# A nanobody against a STAS/SEC14 domain

How can a nanobody grip a surface that mixes greasy helical side chains with polar groups and exposed backbone? Nonpolar atoms need close cover, while buried polar atoms need partners to replace water. The target here is a STAS/SEC14 domain-containing protein from Zetaproteobacteria.

Target: MHQNRSINRSGAISYRLLINQEDDVLRVKLSGQWAYRDSKAFWAMVVRKSQARGLNKVLVMFQLVDSISIQQACELARSASIAFRDQNIRLAVADCNKRSFPNISFWQMAADGSNSSQLFEQMNDAEQWLENN

Starting nanobody: QVQLQESGGGLVQPGGSLRLSCAASGSISSNNAVGWYRQTPGNQRELVATIFSDNAKFYADSLKGRFTISRENAENTVYLQMNSLKPEDTAIYYCKYVNAWSSGKGSSYWGQGTQVTVSS

Modelled complex:
């Protein structure tokens, strides 16, 4: 069981981060109000956790209540592309927040042409993509 | 289905300018993004710039300031204005059209590419 963490920022923003391993996949779930801040640090942490366990498959699930701007969505995807470059780690991202998904769905446009990551609307599709590739 | 036609590439001297055009036709959605990518031999395609249907724009850090993405008000043609061109900008430039993912449905389309060569 990995740590839950709440960070209060600017008027009671708080989120939870769950990290565990299931089979050969690092699973990261982020829920609550994160405000999409400091995405570079988030991805760096995910890469370090995967490397520490010797894993090359990562599933990140966003269950945030925040809305995301196009600029935030682009930075989220671009910082992921940079962090995972040359790491031999495949990243699947699932986002179930209907208010954010239209902007985050442009993931491939903002991920700097990288094919090391892919966005999914549903977790089952992300899991199958990781299993089949 | 969407078809894309790039144009405007060619041979130009260092310091020169080119304007690339990406004309889209077919089933154009109201919520979309168009991006320019470039590719050199042996490398992955690199995102250069993106324009969204709400006119938001994104530029790769290494190219900021020299390139400007824009679109015609009719939203069927996207332009990449490339100024102060350098030999390292030599590449095949591709446009990519993506509609917003909705209800498990999303699509993307690539153009055929247009060559940009910067050489003295």
């Amino acid at each position: 069981m990995h740590q839950n963490r709440s960070i209060n920022r600017s008027g009671a923003i708080s989120y939870r981060l769950l990290i565990n391993q299931e089979d050969d996949v690092l699973r990261v779930k982020l829920s609550g109000q994160w405000a999409y801040r400091d995405s570079k640090a988030f991805w760096a942490m995910v890469v370090r956790k995967s490397q520490a366990r010797g894993l090359n498959k990562v599933l990140v699930m966003f269950q945030l209540v925040d809305s995301i701007s196009i600029q935030q969505a682009c930075e989220l995807a671009r910082s992921a592309s940079i962090a995972f470059r040359d790491q031999n780690i495949r990243l699947a991202v699932a986002d179930c927040n209907k208010r954010s998904f239209p902007n985050i769905s442009f993931w491939q446009m903002a991920a700097d042409g990288s094919n090391s990551s892919q966005l999914f609307e549903q977790m089952n599709d992300a899991e199958q993509w990781l299993e089949n590739n | 289905q969407v078809q894309l036609q790039e144009s405007g590439g060619g041979l130009v001297q260092p310091g020169g300018s080119l304007r690339l055009s990406c004309a889209a036709s077919g089933s154009i959605s109201s919520n979309n993004a168009v991006g320019w990518y470039r590719q050199t031999p042996g490398n992955q395609r690199e995102l250069v710039a993106t324009i969204f249907s709400d006119n938001a724009k994104f530029y790769a850090d290494s190219l900021k300031g020299r390139f400007t993405i824009s679109r015609e008000n009719a939203e069927n043609t996207v332009y990449l204005q490339m100024n102060s061109l350098k030999p390292e900008d030599t590449a095949i430039y591709y446009c990519k059209y993506v509609n917003a993912w909705s209800s498990g449905k999303g699509s993307s389309y690539w153009g055929q590419g247009t060559q940009v060569t910067v050489s003295s």

All structures and effects are computed, not measured, with each outcome resting on how a predicted interface is scored. Numbering runs sequentially along each chain, without an antibody scheme. Mutations are always in the binder, and each variant is made from the reference, the best design so far.

## CDR2 and the target's helices

Q: What happens when V34A in CDR1 accompanies F58M in CDR2?

A: The variant is a poorer predicted binder. In the reference, binder F58 lies against target C74 and R78, while V34 grazes target M109. Losing the flat ring may matter, but the variant has no reliable pose to show it.

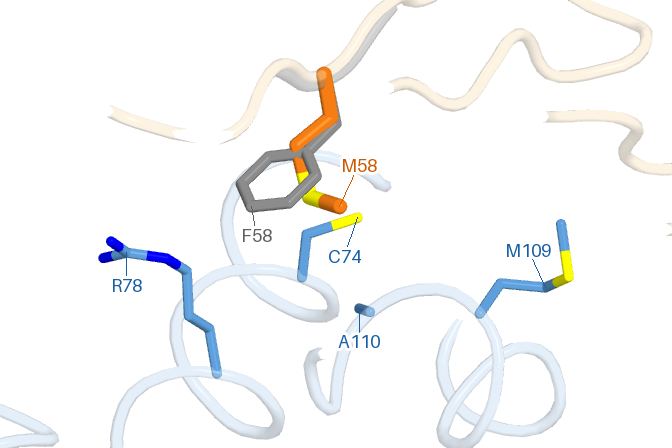
F58M overlaid on the earlier pose near target C74, R78, M109 and A110, with the old side chain gray, the new orange and target residues blue. The close-ups each come from a single predicted structure, whose polar contacts are dashed; the description keeps to bonds found in a majority of the models.

Q: How does V34W fare together with F52Y in CDR2?

A: It is inferior by the score, and its placement is uncertain. Binder F52 ordinarily rests on target I70, C74 and F106, a nonpolar patch that may not welcome a hydroxyl. The bulky tryptophan could equally disturb CDR1.

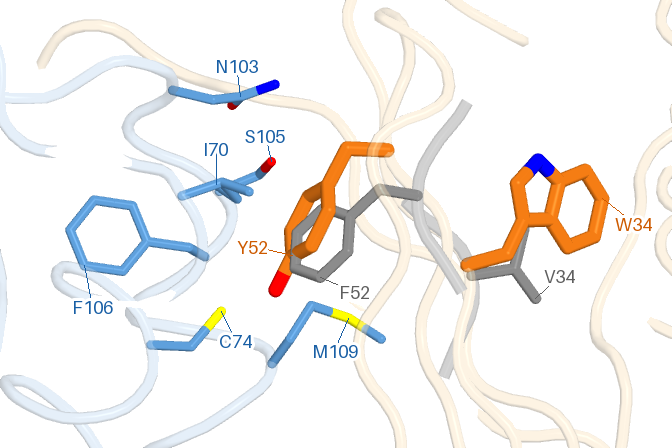
F52Y and V34W with target I70, C74, F106, M109 and neighbors.

Q: What about F52L with G104V in CDR3?

A: The pair is predicted to be deleterious. Leucine offers less surface than the ring covering target I70, C74 and F106, and valine stiffens the loop where glycine brushes target E121. With no dependable pose, either explanation remains possible.

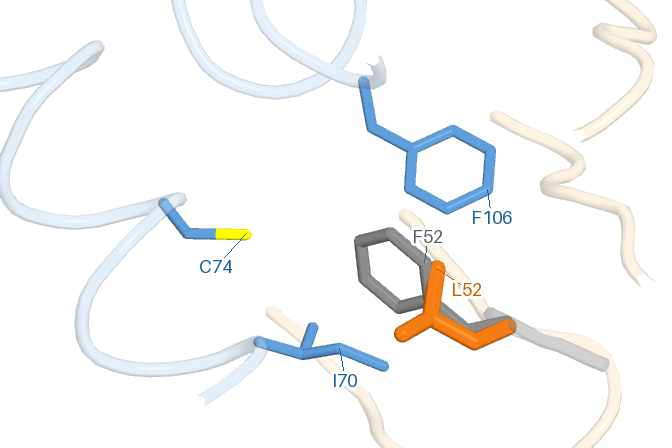
F52L overlaid on the earlier pose beside target I70, C74 and F106.

## CDR3 and its neighboring loops

Q: What comes of D54E in CDR2 and S103A in CDR3?

A: This variant is a better predicted binder and becomes the reference. Binder S103 only skims target E121, whereas A103 settles against target L119, plausibly because a methyl suits leucine better than a hydroxyl does. Position 54 gives up a faint touch on target I70. The two contributions are not separated.

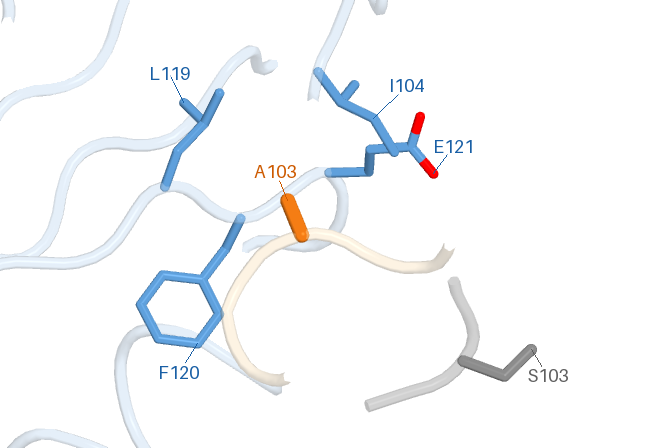
S103A near target I104, L119, F120 and E121, with the old binder overlaid on the new pose.

Q: How do G104D and G106E, both in CDR3, compare?

A: They are predicted to destabilize the complex. Binder G104 lightly touches target Q118 and L119, and G106 grazes target Q108. Afterward, the D104 backbone hydrogen-bonds to target Q108, while E106 has no consistent partner. The acids may cost loop flexibility without gaining a salt bridge.

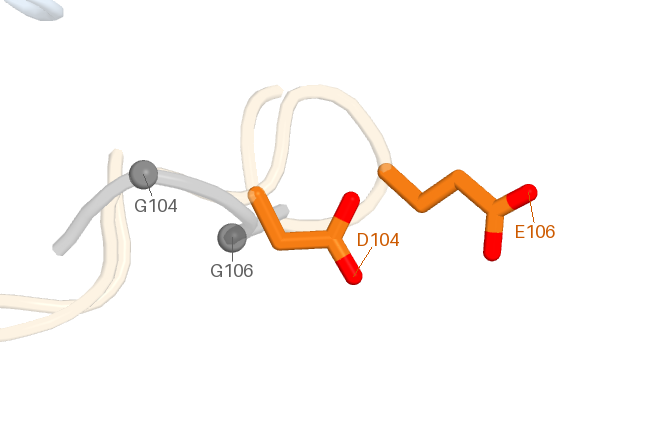
G104D and G106E, with the old binder overlaid on the new pose and no target residue close enough to draw.

Q: What follows from Y59D in CDR2 plus G104I?

A: The result is far inferior by the score. Binder Y59 bonds to target Q71 through its backbone, which aspartate could in principle also do. Isoleucine may crowd the approach to target Q118 and L119, though the model gives no trustworthy pose to confirm this.

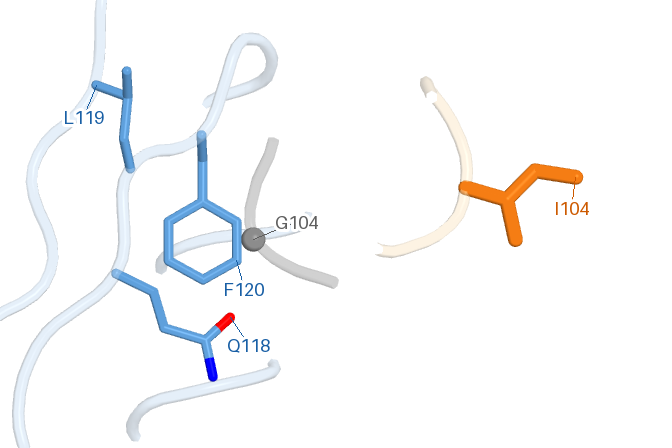
G104I overlaid on the earlier pose beside target Q118, L119 and F120.

Q: What do A33Q in CDR1 and V98S in CDR3 do?

A: They yield a much poorer predicted binder, with no settled pose. Binder V98 nestles against target S105, Q108 and M109, and A33 sits just within reach of target S105 and M109. Two polar replacements probably make poor cover for methionine.

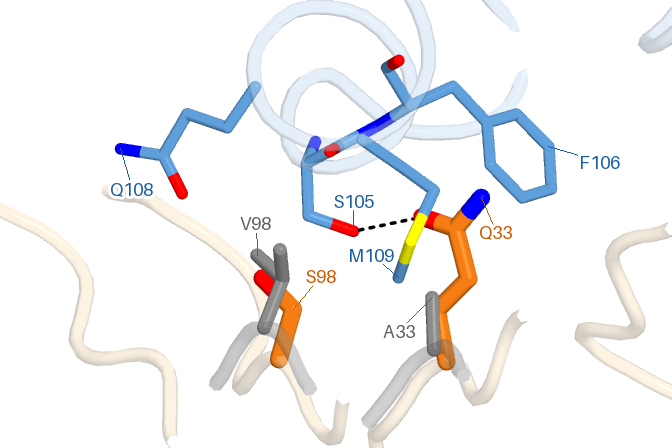
A33Q and V98S with target S105, F106, Q108 and M109.

Q: And A103H with S107F, both in CDR3?

A: These are predicted to be strongly deleterious. Rings replace the methyl resting on target L119 and the serine skirting target Q108. Crowding is a reasonable guess, but the variant cannot be placed with confidence.

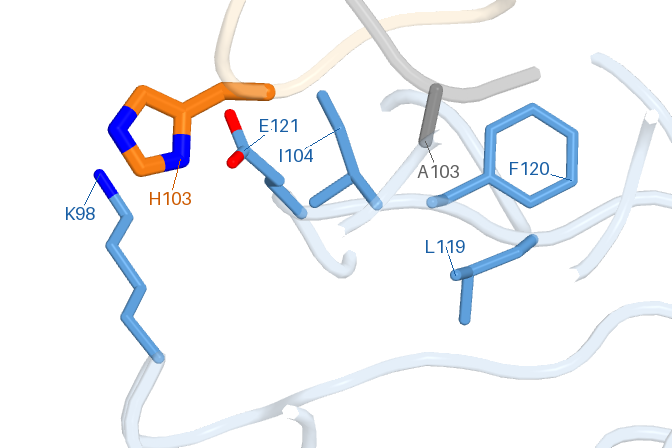
A103H overlaid on the earlier pose near target K98, I104, L119, F120 and E121.

## Around target E75, Q108 and M109

Q: What is the effect of V34T combined with F58Y?

A: The variant is far superior by the score, and both mutations carry forward. Binder F58 contacts target Q71, C74 and E75. Tyrosine keeps the packing on the first two and hydrogen-bonds to E75, whose carboxylate is a natural partner for a hydroxyl.

Binder T34, like valine, only grazes target M109. Elsewhere, binder K96 gains a bond to the backbone of target M109, and A100 meets target I104. The hydroxyl of Y58 is an attractive explanation, but it is not tested alone.

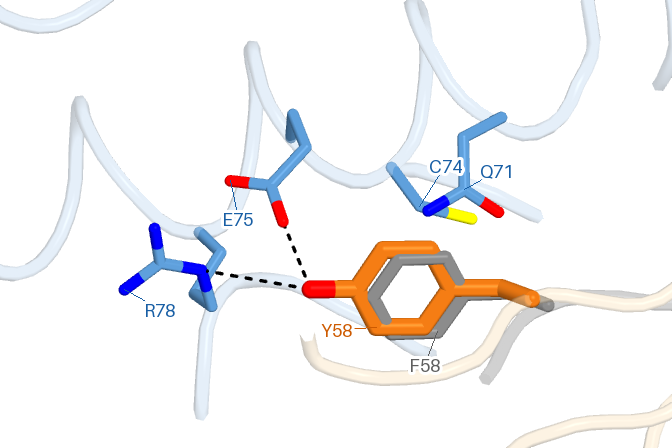
F58Y with target Q71, C74, E75 and R78.

Q: How does the new reference respond to G104S and G106T?

A: It becomes a much poorer predicted binder. The backbone of binder G104 bonds to target Q118 and L119, and that of G106 to target Q108. S104 holds no steady contact, and T106 merely packs against target Q108. Despite some new packing elsewhere, framework Q44 and L47 also lose target R85 and A110, suggesting that the whole binder shifts.

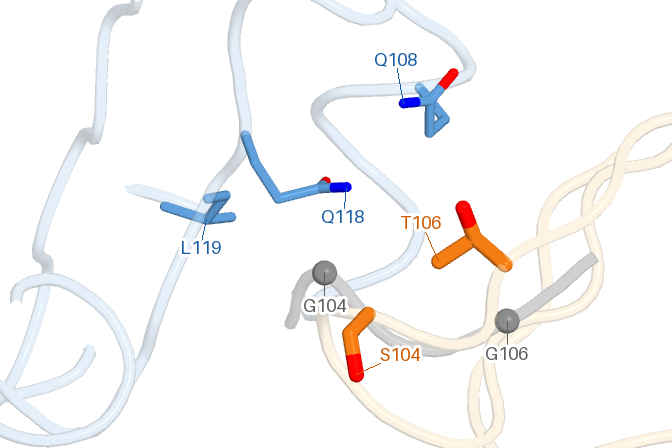
G106T and G104S with target Q108, Q118 and L119.

Q: What happens with G35L in CDR1 and W101Q in CDR3?

A: A large destabilization of the complex is predicted, and no convincing pose emerges. Binder G35 and W101 make only glancing contact with target M109 and I104, respectively, so contacts explain little. Leucine may not fit, or tryptophan may support the loop.

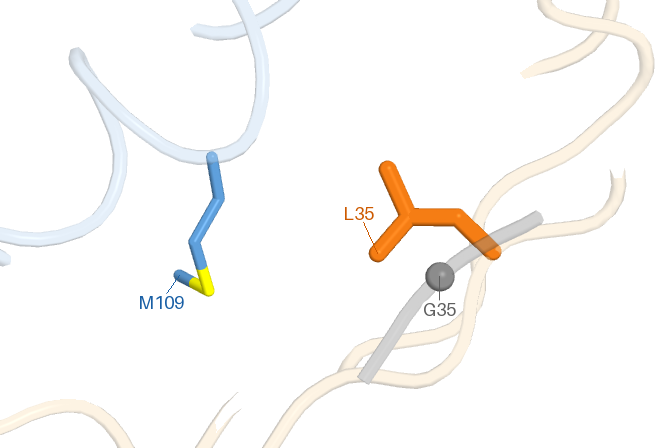
G35L beside target M109.

Q: How does T34S fare alongside K96Y in CDR3?

A: By the score, it is far inferior. Binder K96 hydrogen-bonds to the backbone of both target Q108 and M109. Tyrosine packs against both but keeps only the bond to Q108, perhaps because one hydroxyl cannot match an ammonium group's several donors. S34 still grazes target M109, while binder A100 loses target I104 and S105.

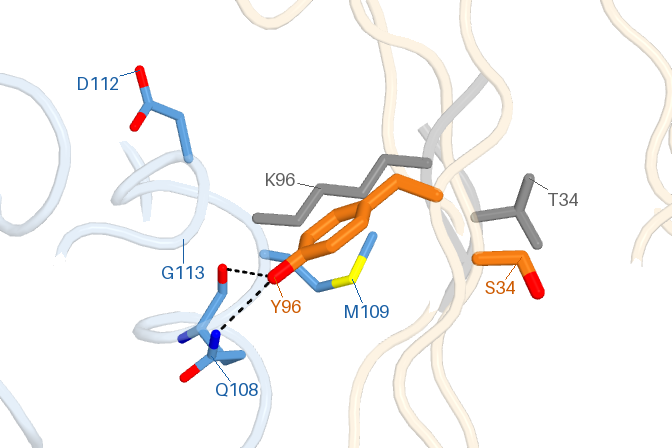
K96Y and T34S with target Q108, M109, D112 and G113.

## The CDR2 face and the CDR3 tip

Q: What results from T50L and F52Y, both in CDR2?

A: The combination is predicted to be strongly deleterious. Binder T50 contacts target M109, and leucine also reaches target F106. However, the broad contact of F52 with target I70, C74, N103, S105, F106 and M109 shrinks to N103 alone, to which Y52 hydrogen-bonds. Binder K96 also loses its bond to target M109. One new hydrogen bond seems poor compensation for so much packing.

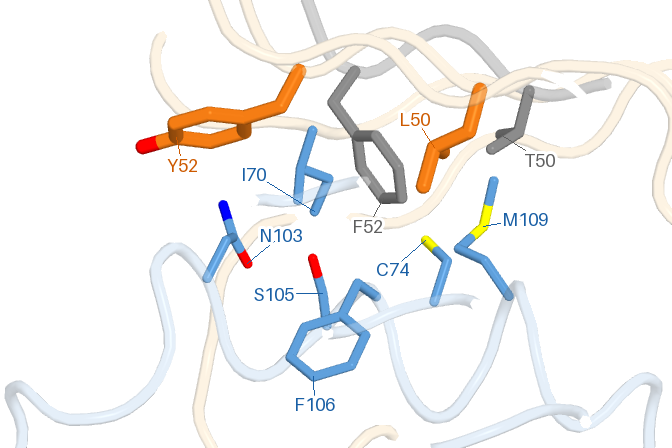
F52Y and T50L with target I70, C74, N103, S105, F106 and M109.

Q: What if G104S is paired with E54D?

A: This pair is predicted to stabilize the complex and enters the reference. The restored D54 lightly touches target P102 and N103, where E54 has no steady contact. Binder S104 drops glycine's bond to target Q118, keeps the backbone pairing with target L119 and adds packing on target F120. The backbones of binder S102 and A103 gain bonds to target Q108.

Serine can therefore fit here. Its earlier poor showing may reflect the accompanying G106T or the glutamate then at 54.

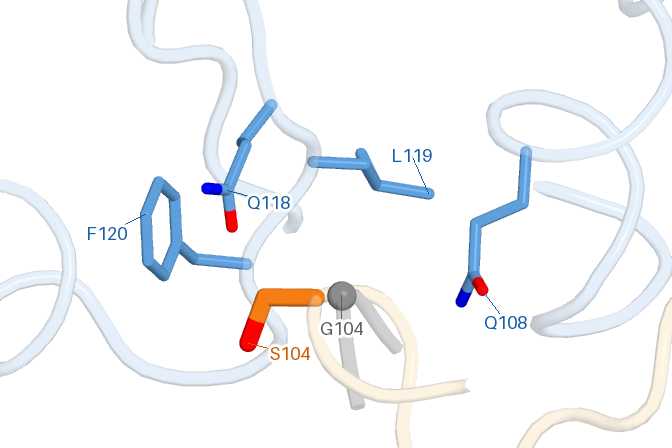
G104S with target Q108, Q118, L119 and F120.

Q: What does G35N with F52L bring?

A: It gives a far poorer predicted binder, without a credible pose. Leucine replaces the ring lying on target I70, C74, N103 and F106, and asparagine adds polar bulk where glycine skims target M109. Either could be responsible.

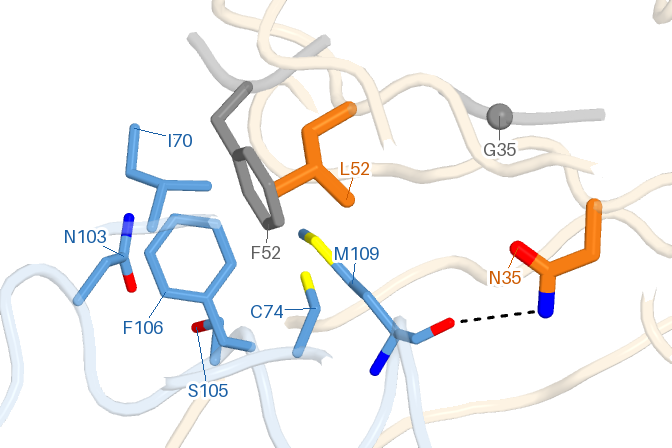
F52L and G35N with target I70, C74, F106, M109 and neighbors.

## The whole interface

The best design carries V34T, F58Y, S103A and G104S, with position 54 back to aspartate. It is far superior to the start by the score, and its interface is predicted with confidence.

Final nanobody: QVQLQESGGGLVQPGGSLRLSCAASGSISSNNATGWYRQTPGNQRELVATIFSDNAKYYADSLKGRFTISRENAENTVYLQMNSLKPEDTAIYYCKYVNAWSASKGSSYWGQGTQVTVSS

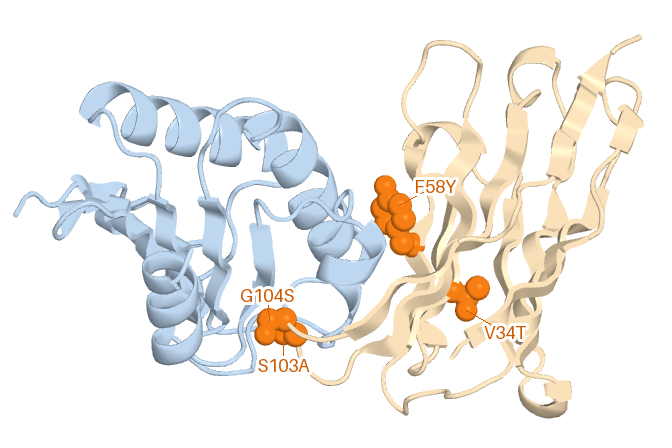
The final complex, with the target pale blue, the binder pale orange and side chains that differ from the start as orange spheres.

Q: What does this target want from a binder?

A: The predictions favor close cover of target M109 by binder A33, T50 and V98, with K96 and framework Y37 bonding to the target backbone there. Target I70, C74 and F106 suit phenylalanine at binder 52, while target E75 suits a ring with a hydrogen-bond donor at 58.

In CDR3, they favor alanine at 103, serine or glycine at 104 and glycine at 106, which appear to let the backbone approach target Q108 and L119. They disfavor bulky or acidic residues at these positions, filling binder G35, replacing F52 or K96, and making binder 33 and 98 polar. Because every variant changes two residues, these preferences remain inferences from pairs.